Scientist: The target is a Fusarium glutathione transferase: MATFEEAASIEASYLATKSFQYGSNIIIRPLLGVPSLDKETMEDIWNGLSNDLKAIDEILSTRKYLAGPDFTLADVWSMPWVFTLIDLKGGPDGLFSDLPHLKRWWDKVSVRPAWQEASKLMHEALEAVKENAGKSAQGD

The starting binder is a nanobody: EVQLQASGGGLVQAGGSLRLSCAASRSISSFDALGWYRQAPGKQRELVASIIRFEGPYYPDSVKGRFAISRDNAENTVYLQMNSLKPEDTAVYYCNTIAPYFRQFWGQGTQVTVSS

Structure prediction before any mutation:
């Protein structure tokens, strides 16, 4: 295993890590009952993520998938969080504006049957969080 | 598909300590979050500690400084160290995980009773 391929794999998992950093504050915290971060902090996290998405989009201009020519765990790890960002930004156009290579990547990976099944579960969880945001929090 | 078993509860004097364990039936290294909750009779279940991936632990004010959550990925186990216990900490304690795709799994509870 070459050092270059290890470095590329680390870069490929960056999308998942950075997307999680934003998305977890919107989805995971409510699911657990952890208080949300304030608006200013979330804006700072989004601004950082927005810059990271531009860098990842540039990488994808020369790669078919996040880790190179083949679909790998790097893509698998990123897909739930990109799905979450799409939902939070009101749809693909809301997220992928000025990110054409990330959009191409998403269009390619999101049609996989295993993902289609997983996305149904995630959609249900996202809708439940939105519904509870309109009601008082209940301690579980 | 994920089974969680909490243990380590018991009877303890006020001011004492207990360590709860939550063993998972599969690897917890990929889970997005881990948590401990408690439910006293007639009360709603409440969060007492959590770990979210890539973040530090969270504790509500009622237990902050007294409780500590930790994990051992090699043993697939989550822990709750409870110090300076008070009678109001008496409850059934439950562990919870959030697996990939936002799936939640709950463990069986373990009773903690703090006598004054």
């Amino acid at each position: 295993m070459a050092t270059f391929e290890e470095a590329a794999s680390i870069e490929a998992s960056y999308l998942a890590t950075k997307s999680f950093q934003y998305g977890s504050n919107i989805i995971i915290r409510p699911l657990l009952g952890v208080p949300s971060l304030d608006k200013e902090t979330m804006e700072d996290i989004w601004n950082g993520l927005s810059n990271d998405l531009k860098a990842i989009d540039e990488i994808l201009s020369t790669r078919k998938y996040l880790a190179g020519p083949d679909f790998t765990l790097a893509d698998v790890w990123s897909m739930p969080w990109v799905f979450t960002l799409i939902d939070l930004k009101g749809g693909p156009d809301g997220l992928f504006s000025d990110l054409p290579h990330l959009k191409r990547w998403w269009d390619k990976v999101s049609v996989r049957p295993a993902w289609q099944e997983a996305s149904k579960l995630m959609h249900e969880a996202l809708e439940a969080v939105k519904e509870n945001a309109g009601k008082s929090a209940q301690g579980d | 598909e994920v089974q969680l078993q909490a243990s380590g509860g018991g009877l303890v004097q006020a001011g004492g300590s207990l360590r709860l364990s939550c063993a998972a039936s599969r690897s917890i290294s990929s889970f997005d979050a881990l948590g401990w909750y408690r439910q006293a009779p007639g009360k709603q279940r409440e969060l007492v500690a959590s770990i979210i991936r890539f973040e530090g632990p969270y504790y509500p004010d009622s237990v902050k400084g007294r409780f500590a959550i930790s994990r051992d990925n090699a043993e697939n186990t989550v822990y709750l160290q409870m110090n300076s216990l008070k009678p109001e900490d008496t409850a059934v304690y439950y562990c919870n995980t959030i697996a990939p795709y936002f799936r939640q799994f709950w463990g069986q509870g373990t009773q903690v009773t703090v006598s004054s």

How does it sit?

Colleague: All structures and binding effects here are computed, not measured. Numbering runs sequentially along each chain, without an antibody scheme.

The nanobody covers a largely helical, hydrophobic patch. Its CDR1 and CDR2 loops meet target Phe20 and Leu32, while CDR3 lays Tyr101 and Phe102 around target Met122.

Scientist: What's the binding verdict on D32F in the first round?

Colleague: Unfavorable: weaker predicted binding. In CDR1, Asp32 touches target Phe20. Phenylalanine also reaches target Ile28 and Trp81, but binder Ile98 loses Ile28, so the ring may compete for space.

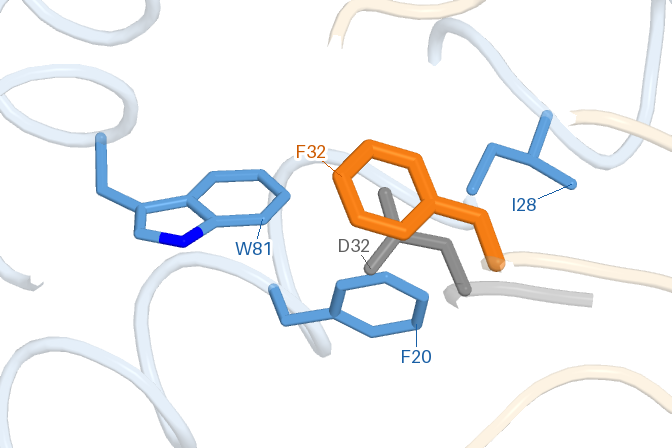
D32F beside target Phe20, Ile28 and Trp81, with the old side chain gray, the new one orange and target residues blue. The close-ups each come from a single predicted structure, whose polar contacts are dashed; some don't hold up in repeat predictions, and the text doesn't count them.

Scientist: Verdict on R53Y with I98V?

Colleague: Predicted to be detrimental. Either residue at CDR2 position 53 meets target Phe20. In CDR3, Ile98 rests against target Ile28, Leu31 and Leu32, which the shorter valine only grazes. Looser packing is plausible, though neither mutation is isolated.

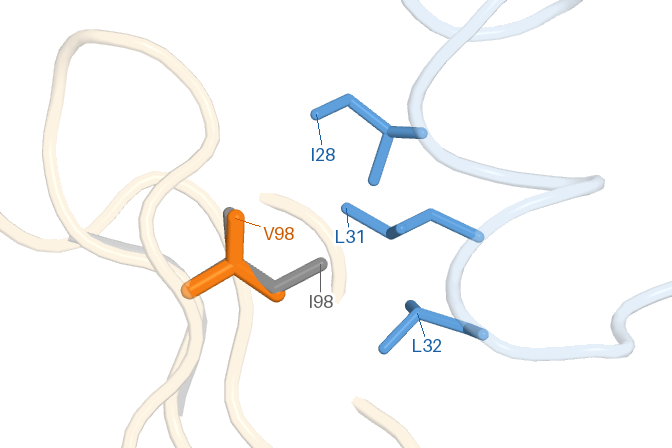
I98V with target Ile28, Leu31 and Leu32.

Scientist: How would F102Y change the binder's engagement with the target?

Colleague: It weakens modelled engagement. Tyrosine gains a hydrogen bond to target Thr84 but gives up phenylalanine's contacts with Trp81 and Met122. That bond apparently cannot repay the lost hydrophobic packing.

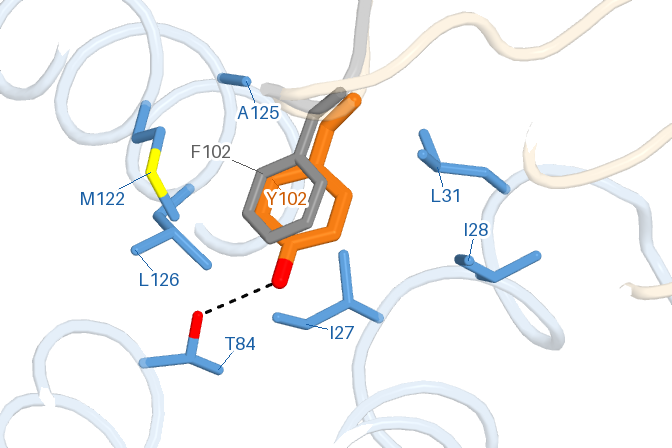
F102Y with target Ile27, Thr84 and Met122.

Scientist: What's the binding verdict on E55R?

Colleague: Favorable: stronger predicted binding, making this the baseline. In CDR2, Glu55 hydrogen-bonds to target Ser24 and forms a salt bridge with Arg29. Arginine keeps the Ser24 bond and adds others to target Asn25 and the Gln21 backbone, while binder Phe102 gains target Leu31. These gains seem to outweigh placing a positive charge near Arg29.

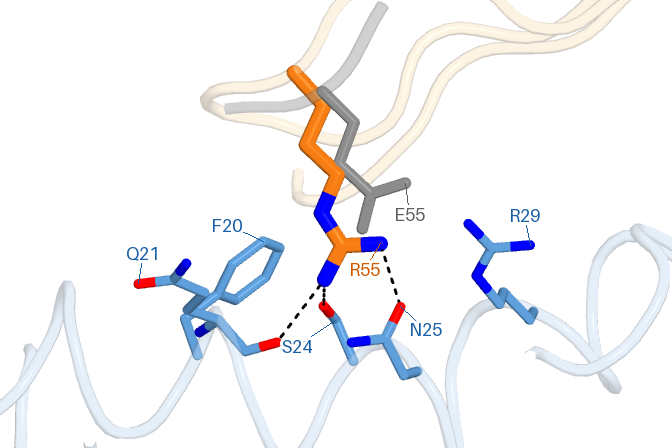
E55R with target Gln21, Ser24, Asn25 and Arg29.

Scientist: Verdict on D32F, now alongside Arg55?

Colleague: Strongly detrimental in the prediction. The ring again extends beyond target Phe20 to Ile28 and Trp81. However, binder Arg55 loses target Asn25, and binder Phe102 loses target Leu31 and Met122, suggesting that bulk here unsettles the other loops.

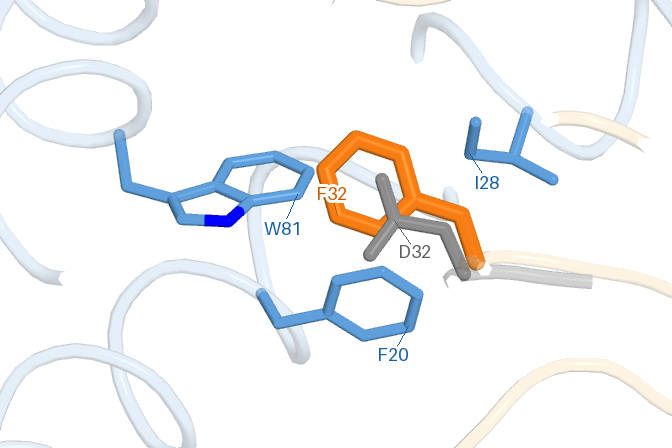
D32F with target Phe20, Ile28 and Trp81.

Scientist: How would R55K with F102L change engagement?

Colleague: The pair strengthens predicted engagement, and both join the baseline. Lysine keeps the bonds to target Gln21 and Asn25, drops Ser24, and no longer puts its charge near Arg29. Leucine loses target Leu31 but retains Ile27, Ile28, Trp81, Met122, Ala125 and Leu126. Less repulsion or an easier fit could be responsible; this round cannot separate them.

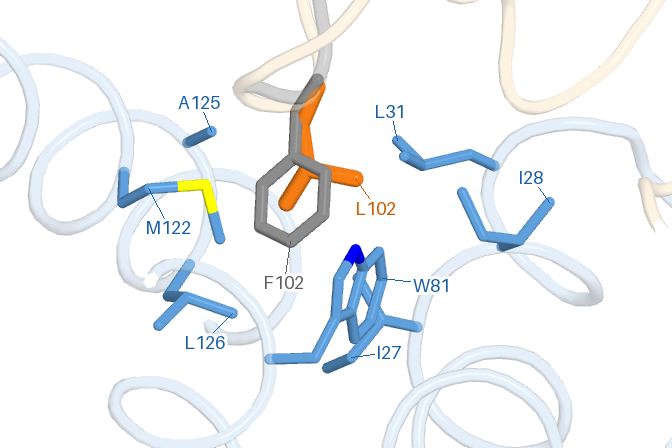
F102L with target Ile27, Leu31, Trp81 and Met122.

Scientist: What's the binding verdict on F54H with L102N?

Colleague: Unfavorable: binding is expected to weaken. In CDR2, Phe54 touches target Thr17 and Phe20, histidine only Phe20. Asparagine at 102 gains target Leu31 but keeps just Met122 and Ala125 of leucine's partners. A polar amide probably suits that greasy pocket poorly, though histidine may contribute.

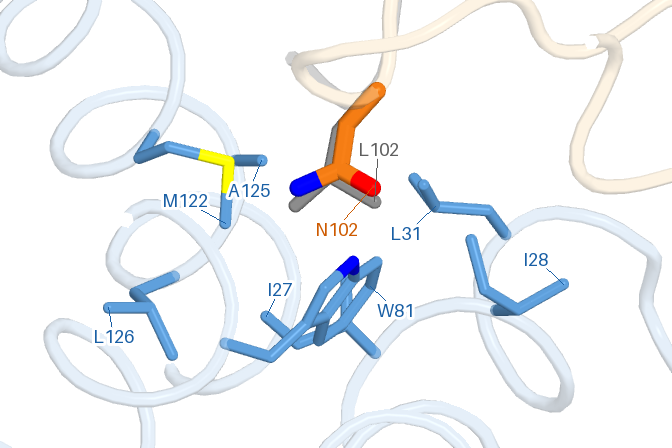
L102N with target Leu31, Trp81, Met122 and Ala125.

Scientist: Verdict on D32S?

Colleague: Detrimental, as computed. In this baseline, binder Asp32 touches both target Phe20 and Ile28. Serine reaches only Phe20, so it may be too short.

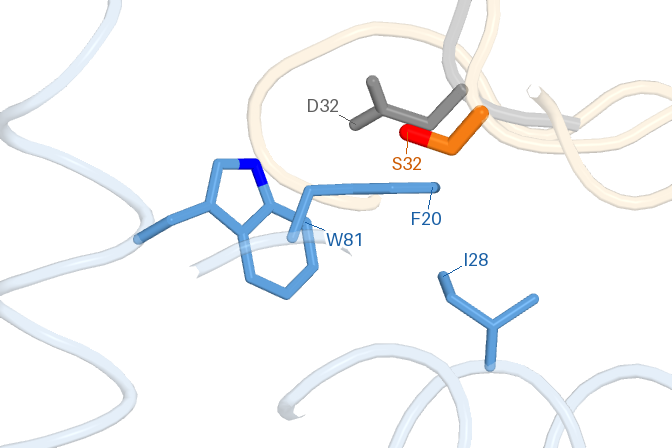
D32S with target Phe20, Ile28 and Trp81.

Scientist: How would going back with L102F change engagement?

Colleague: It weakens predicted engagement. Both side chains touch the same target residues, so the contacts don't explain why. With binder Lys55 held constant, though, this isolates a preference for leucine.

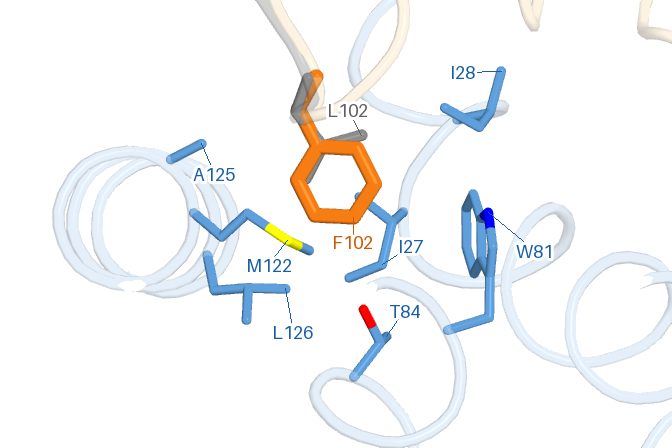
L102F with target Ile27, Trp81, Met122 and Leu126.

Scientist: What's the binding verdict on D32I with L102W?

Colleague: Unfavorable: much weaker predicted binding. Isoleucine keeps aspartate's partners, but tryptophan loses target Met122 and Ala125. Binder Lys55 also loses its hydrogen bonds and sits near target Arg29. The large indole may shift the binder, although the mutations' effects are entangled.

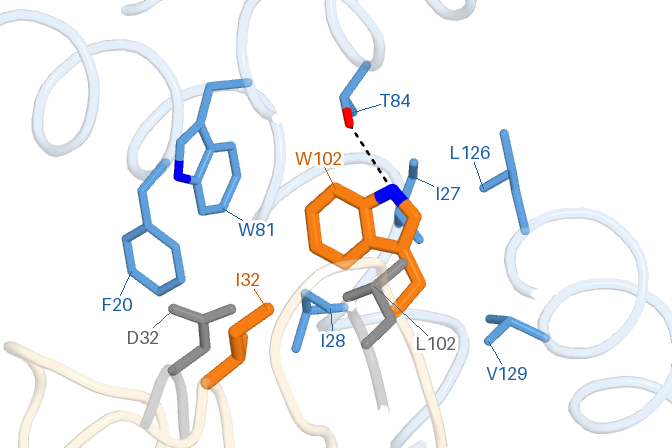
L102W and D32I with target Phe20, Ile28, Trp81 and Leu126.

Scientist: Verdict on K55S with Y58V?

Colleague: Predicted to be highly detrimental. Serine loses lysine's bonds to target Gln21 and Asn25 and finds no lasting partner. In CDR2, Tyr58 lies against target loop residues Val34 and Pro35, whereas valine reaches only Val34. Both replacements may lack the necessary reach.

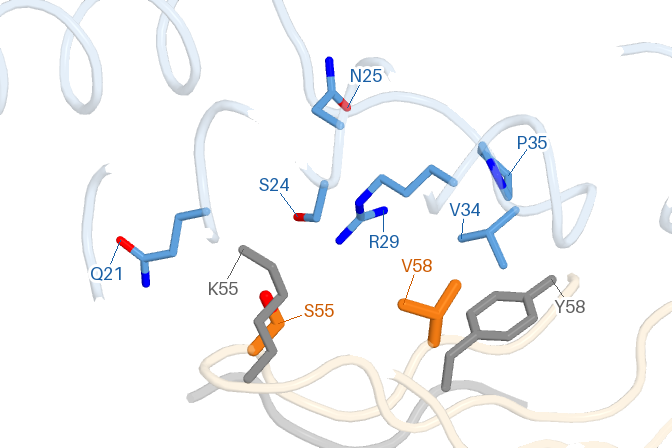
Y58V and K55S with target Gln21, Asn25, Val34 and Pro35.

Scientist: How would D32L with Y101V change engagement?

Colleague: It greatly weakens modelled engagement. Leucine adds target Trp81 to aspartate's contacts. Binder Tyr101 spans target Pro80, Ala118, Leu121 and Met122, but valine loses Pro80 and Ala118. Either the missing ring or extra bulk at 32 could be costly.

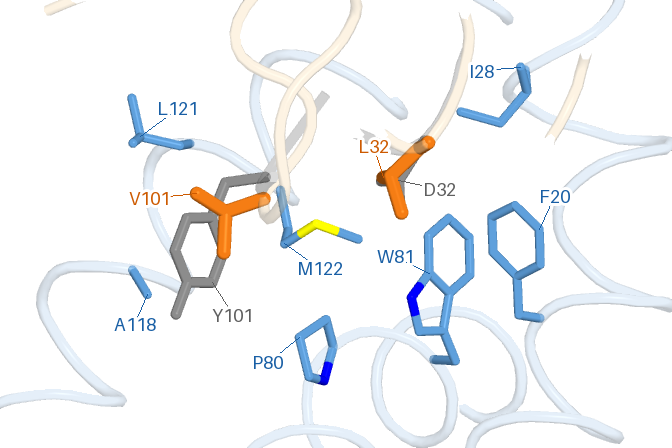
Y101V and D32L with target Pro80, Trp81, Ala118 and Met122.

Scientist: What's the binding verdict on Y101R?

Colleague: Unfavorable: weaker computed binding. Arginine still reaches target Pro80, Ala118 and Met122 but loses Leu121. A flexible, charged chain probably covers this nonpolar surface less well than a ring.

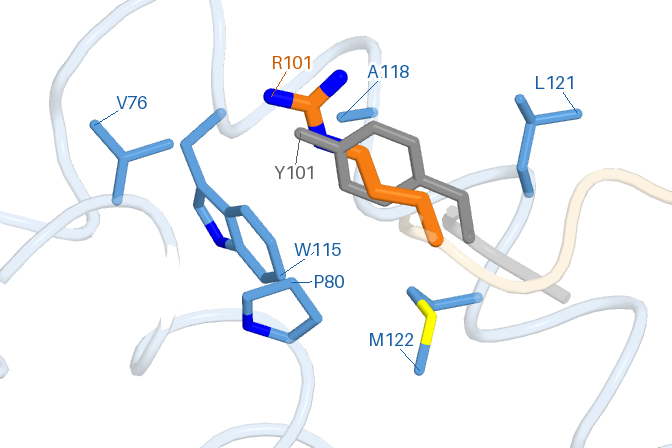
Y101R with target Pro80, Ala118, Leu121 and Met122.

Scientist: Verdict on I52A with K55Q?

Colleague: Detrimental, by prediction. In CDR2, Ile52 nestles against target Phe20, Ile28 and Leu32, while alanine merely brushes Ile28. Glutamine bonds to target Ser24 instead of Gln21 and Asn25. Lost packing and altered hydrogen bonding could both matter.

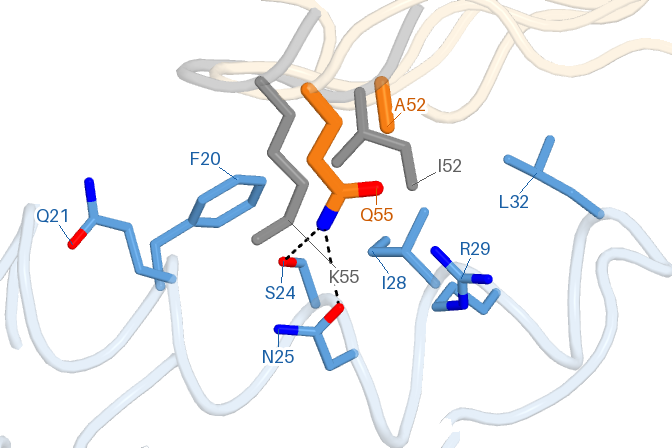
K55Q and I52A with target Phe20, Ser24, Asn25 and Ile28.

Scientist: How would Y58D change engagement?

Colleague: It sharply weakens predicted engagement. Aspartate lets go of target Val34 and Pro35, and binder framework residue Leu47 loses Val34 too. Binder Lys55 and Leu102 lose target Gln21 and Ile28, respectively, suggesting that the tyrosine steadies the wider interface.

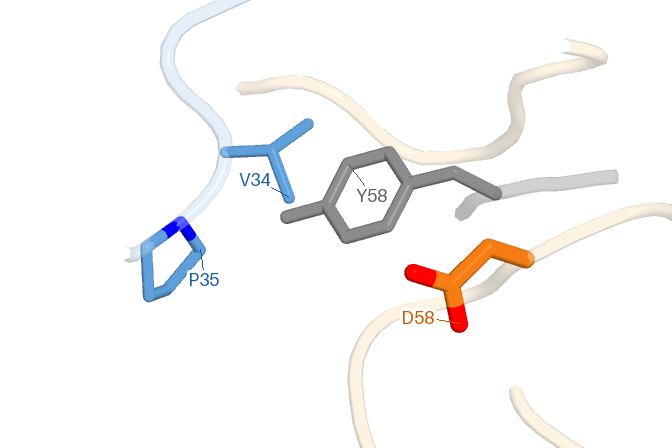
Y58D with target Val34 and Pro35.

Scientist: What's the binding verdict on K55E with A99G?

Colleague: Unfavorable: weaker expected binding. Glutamate restores the salt bridge to target Arg29 but gives up Gln21 and Asn25, seemingly a poor trade. Neither residue at CDR3 position 99 makes a persistent target contact, though glycine might loosen the loop.

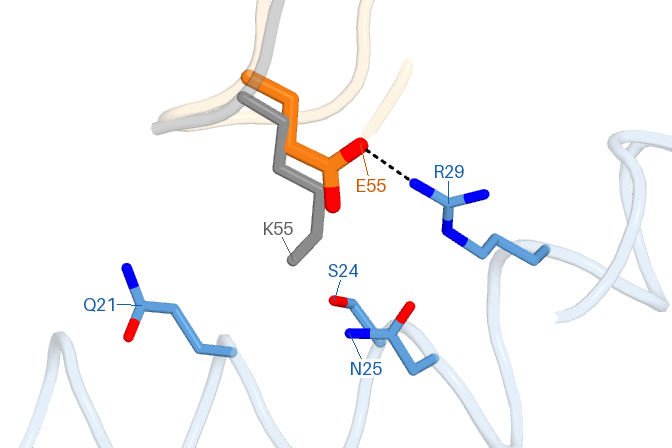
K55E with target Gln21, Ser24, Asn25 and Arg29.

Scientist: Verdict on Y58F with I98E?

Colleague: Severely detrimental in the prediction. No reliable binding arrangement emerges, so the new contacts are unknown. Phenylalanine only removes the hydroxyl from the ring facing target Val34 and Pro35, whereas glutamate puts a charge where isoleucine meets target Leu31 and Leu32. Burying that charge is the likelier cause, but this remains an inference.

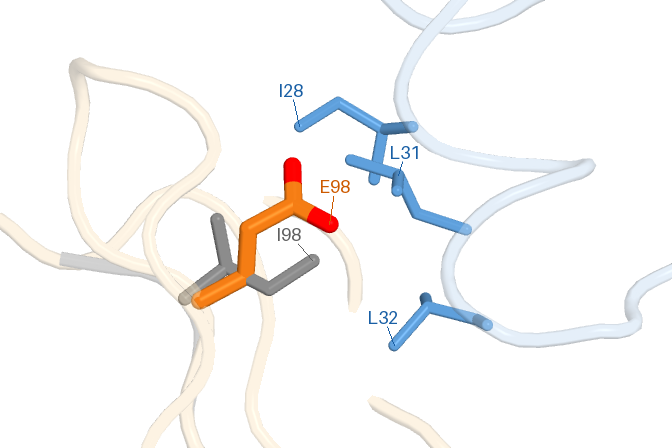
I98E laid onto the baseline's pose, with target Ile28, Leu31 and Leu32.

Scientist: Which design comes out best overall?

Colleague: The one carrying E55K and F102L relative to the start, with stronger predicted binding and a confidently modelled interface: EVQLQASGGGLVQAGGSLRLSCAASRSISSFDALGWYRQAPGKQRELVASIIRFKGPYYPDSVKGRFAISRDNAENTVYLQMNSLKPEDTAVYYCNTIAPYLRQFWGQGTQVTVSS

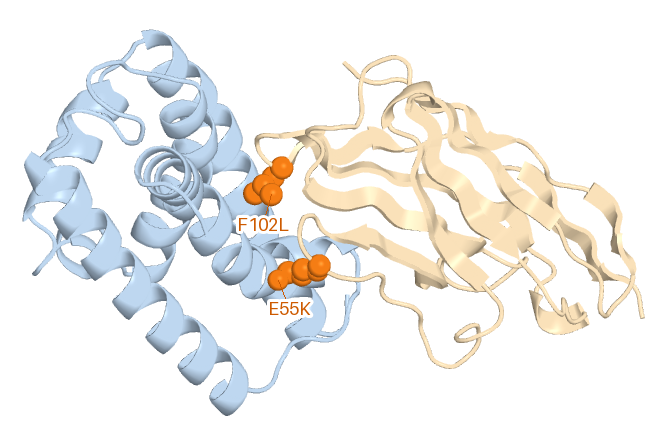
The whole final complex, with the target pale blue, the binder pale orange, and the E55K and F102L side chains as orange spheres.

Scientist: So what does this target want from a binder?

Colleague: The predictions favor a closely fitted hydrophobic core. That means leucine at binder position 102, between target Ile27, Trp81 and Met122, and probably isoleucines at 52 and 98 against target Leu32, though those change only in paired mutations. Binder Tyr58 covers target Val34 and Pro35, and binder Tyr101 covers the surface around target Pro80 and Ala118.

At binder position 55, they favor a long, positive hydrogen-bond donor reaching target Gln21 and Asn25 over a salt bridge to Arg29. At 32, aspartate fares better than serine or phenylalanine. They argue against aromatic or polar replacements for binder Leu102, and against shortening or charging the side chains that cover the target's nonpolar surfaces.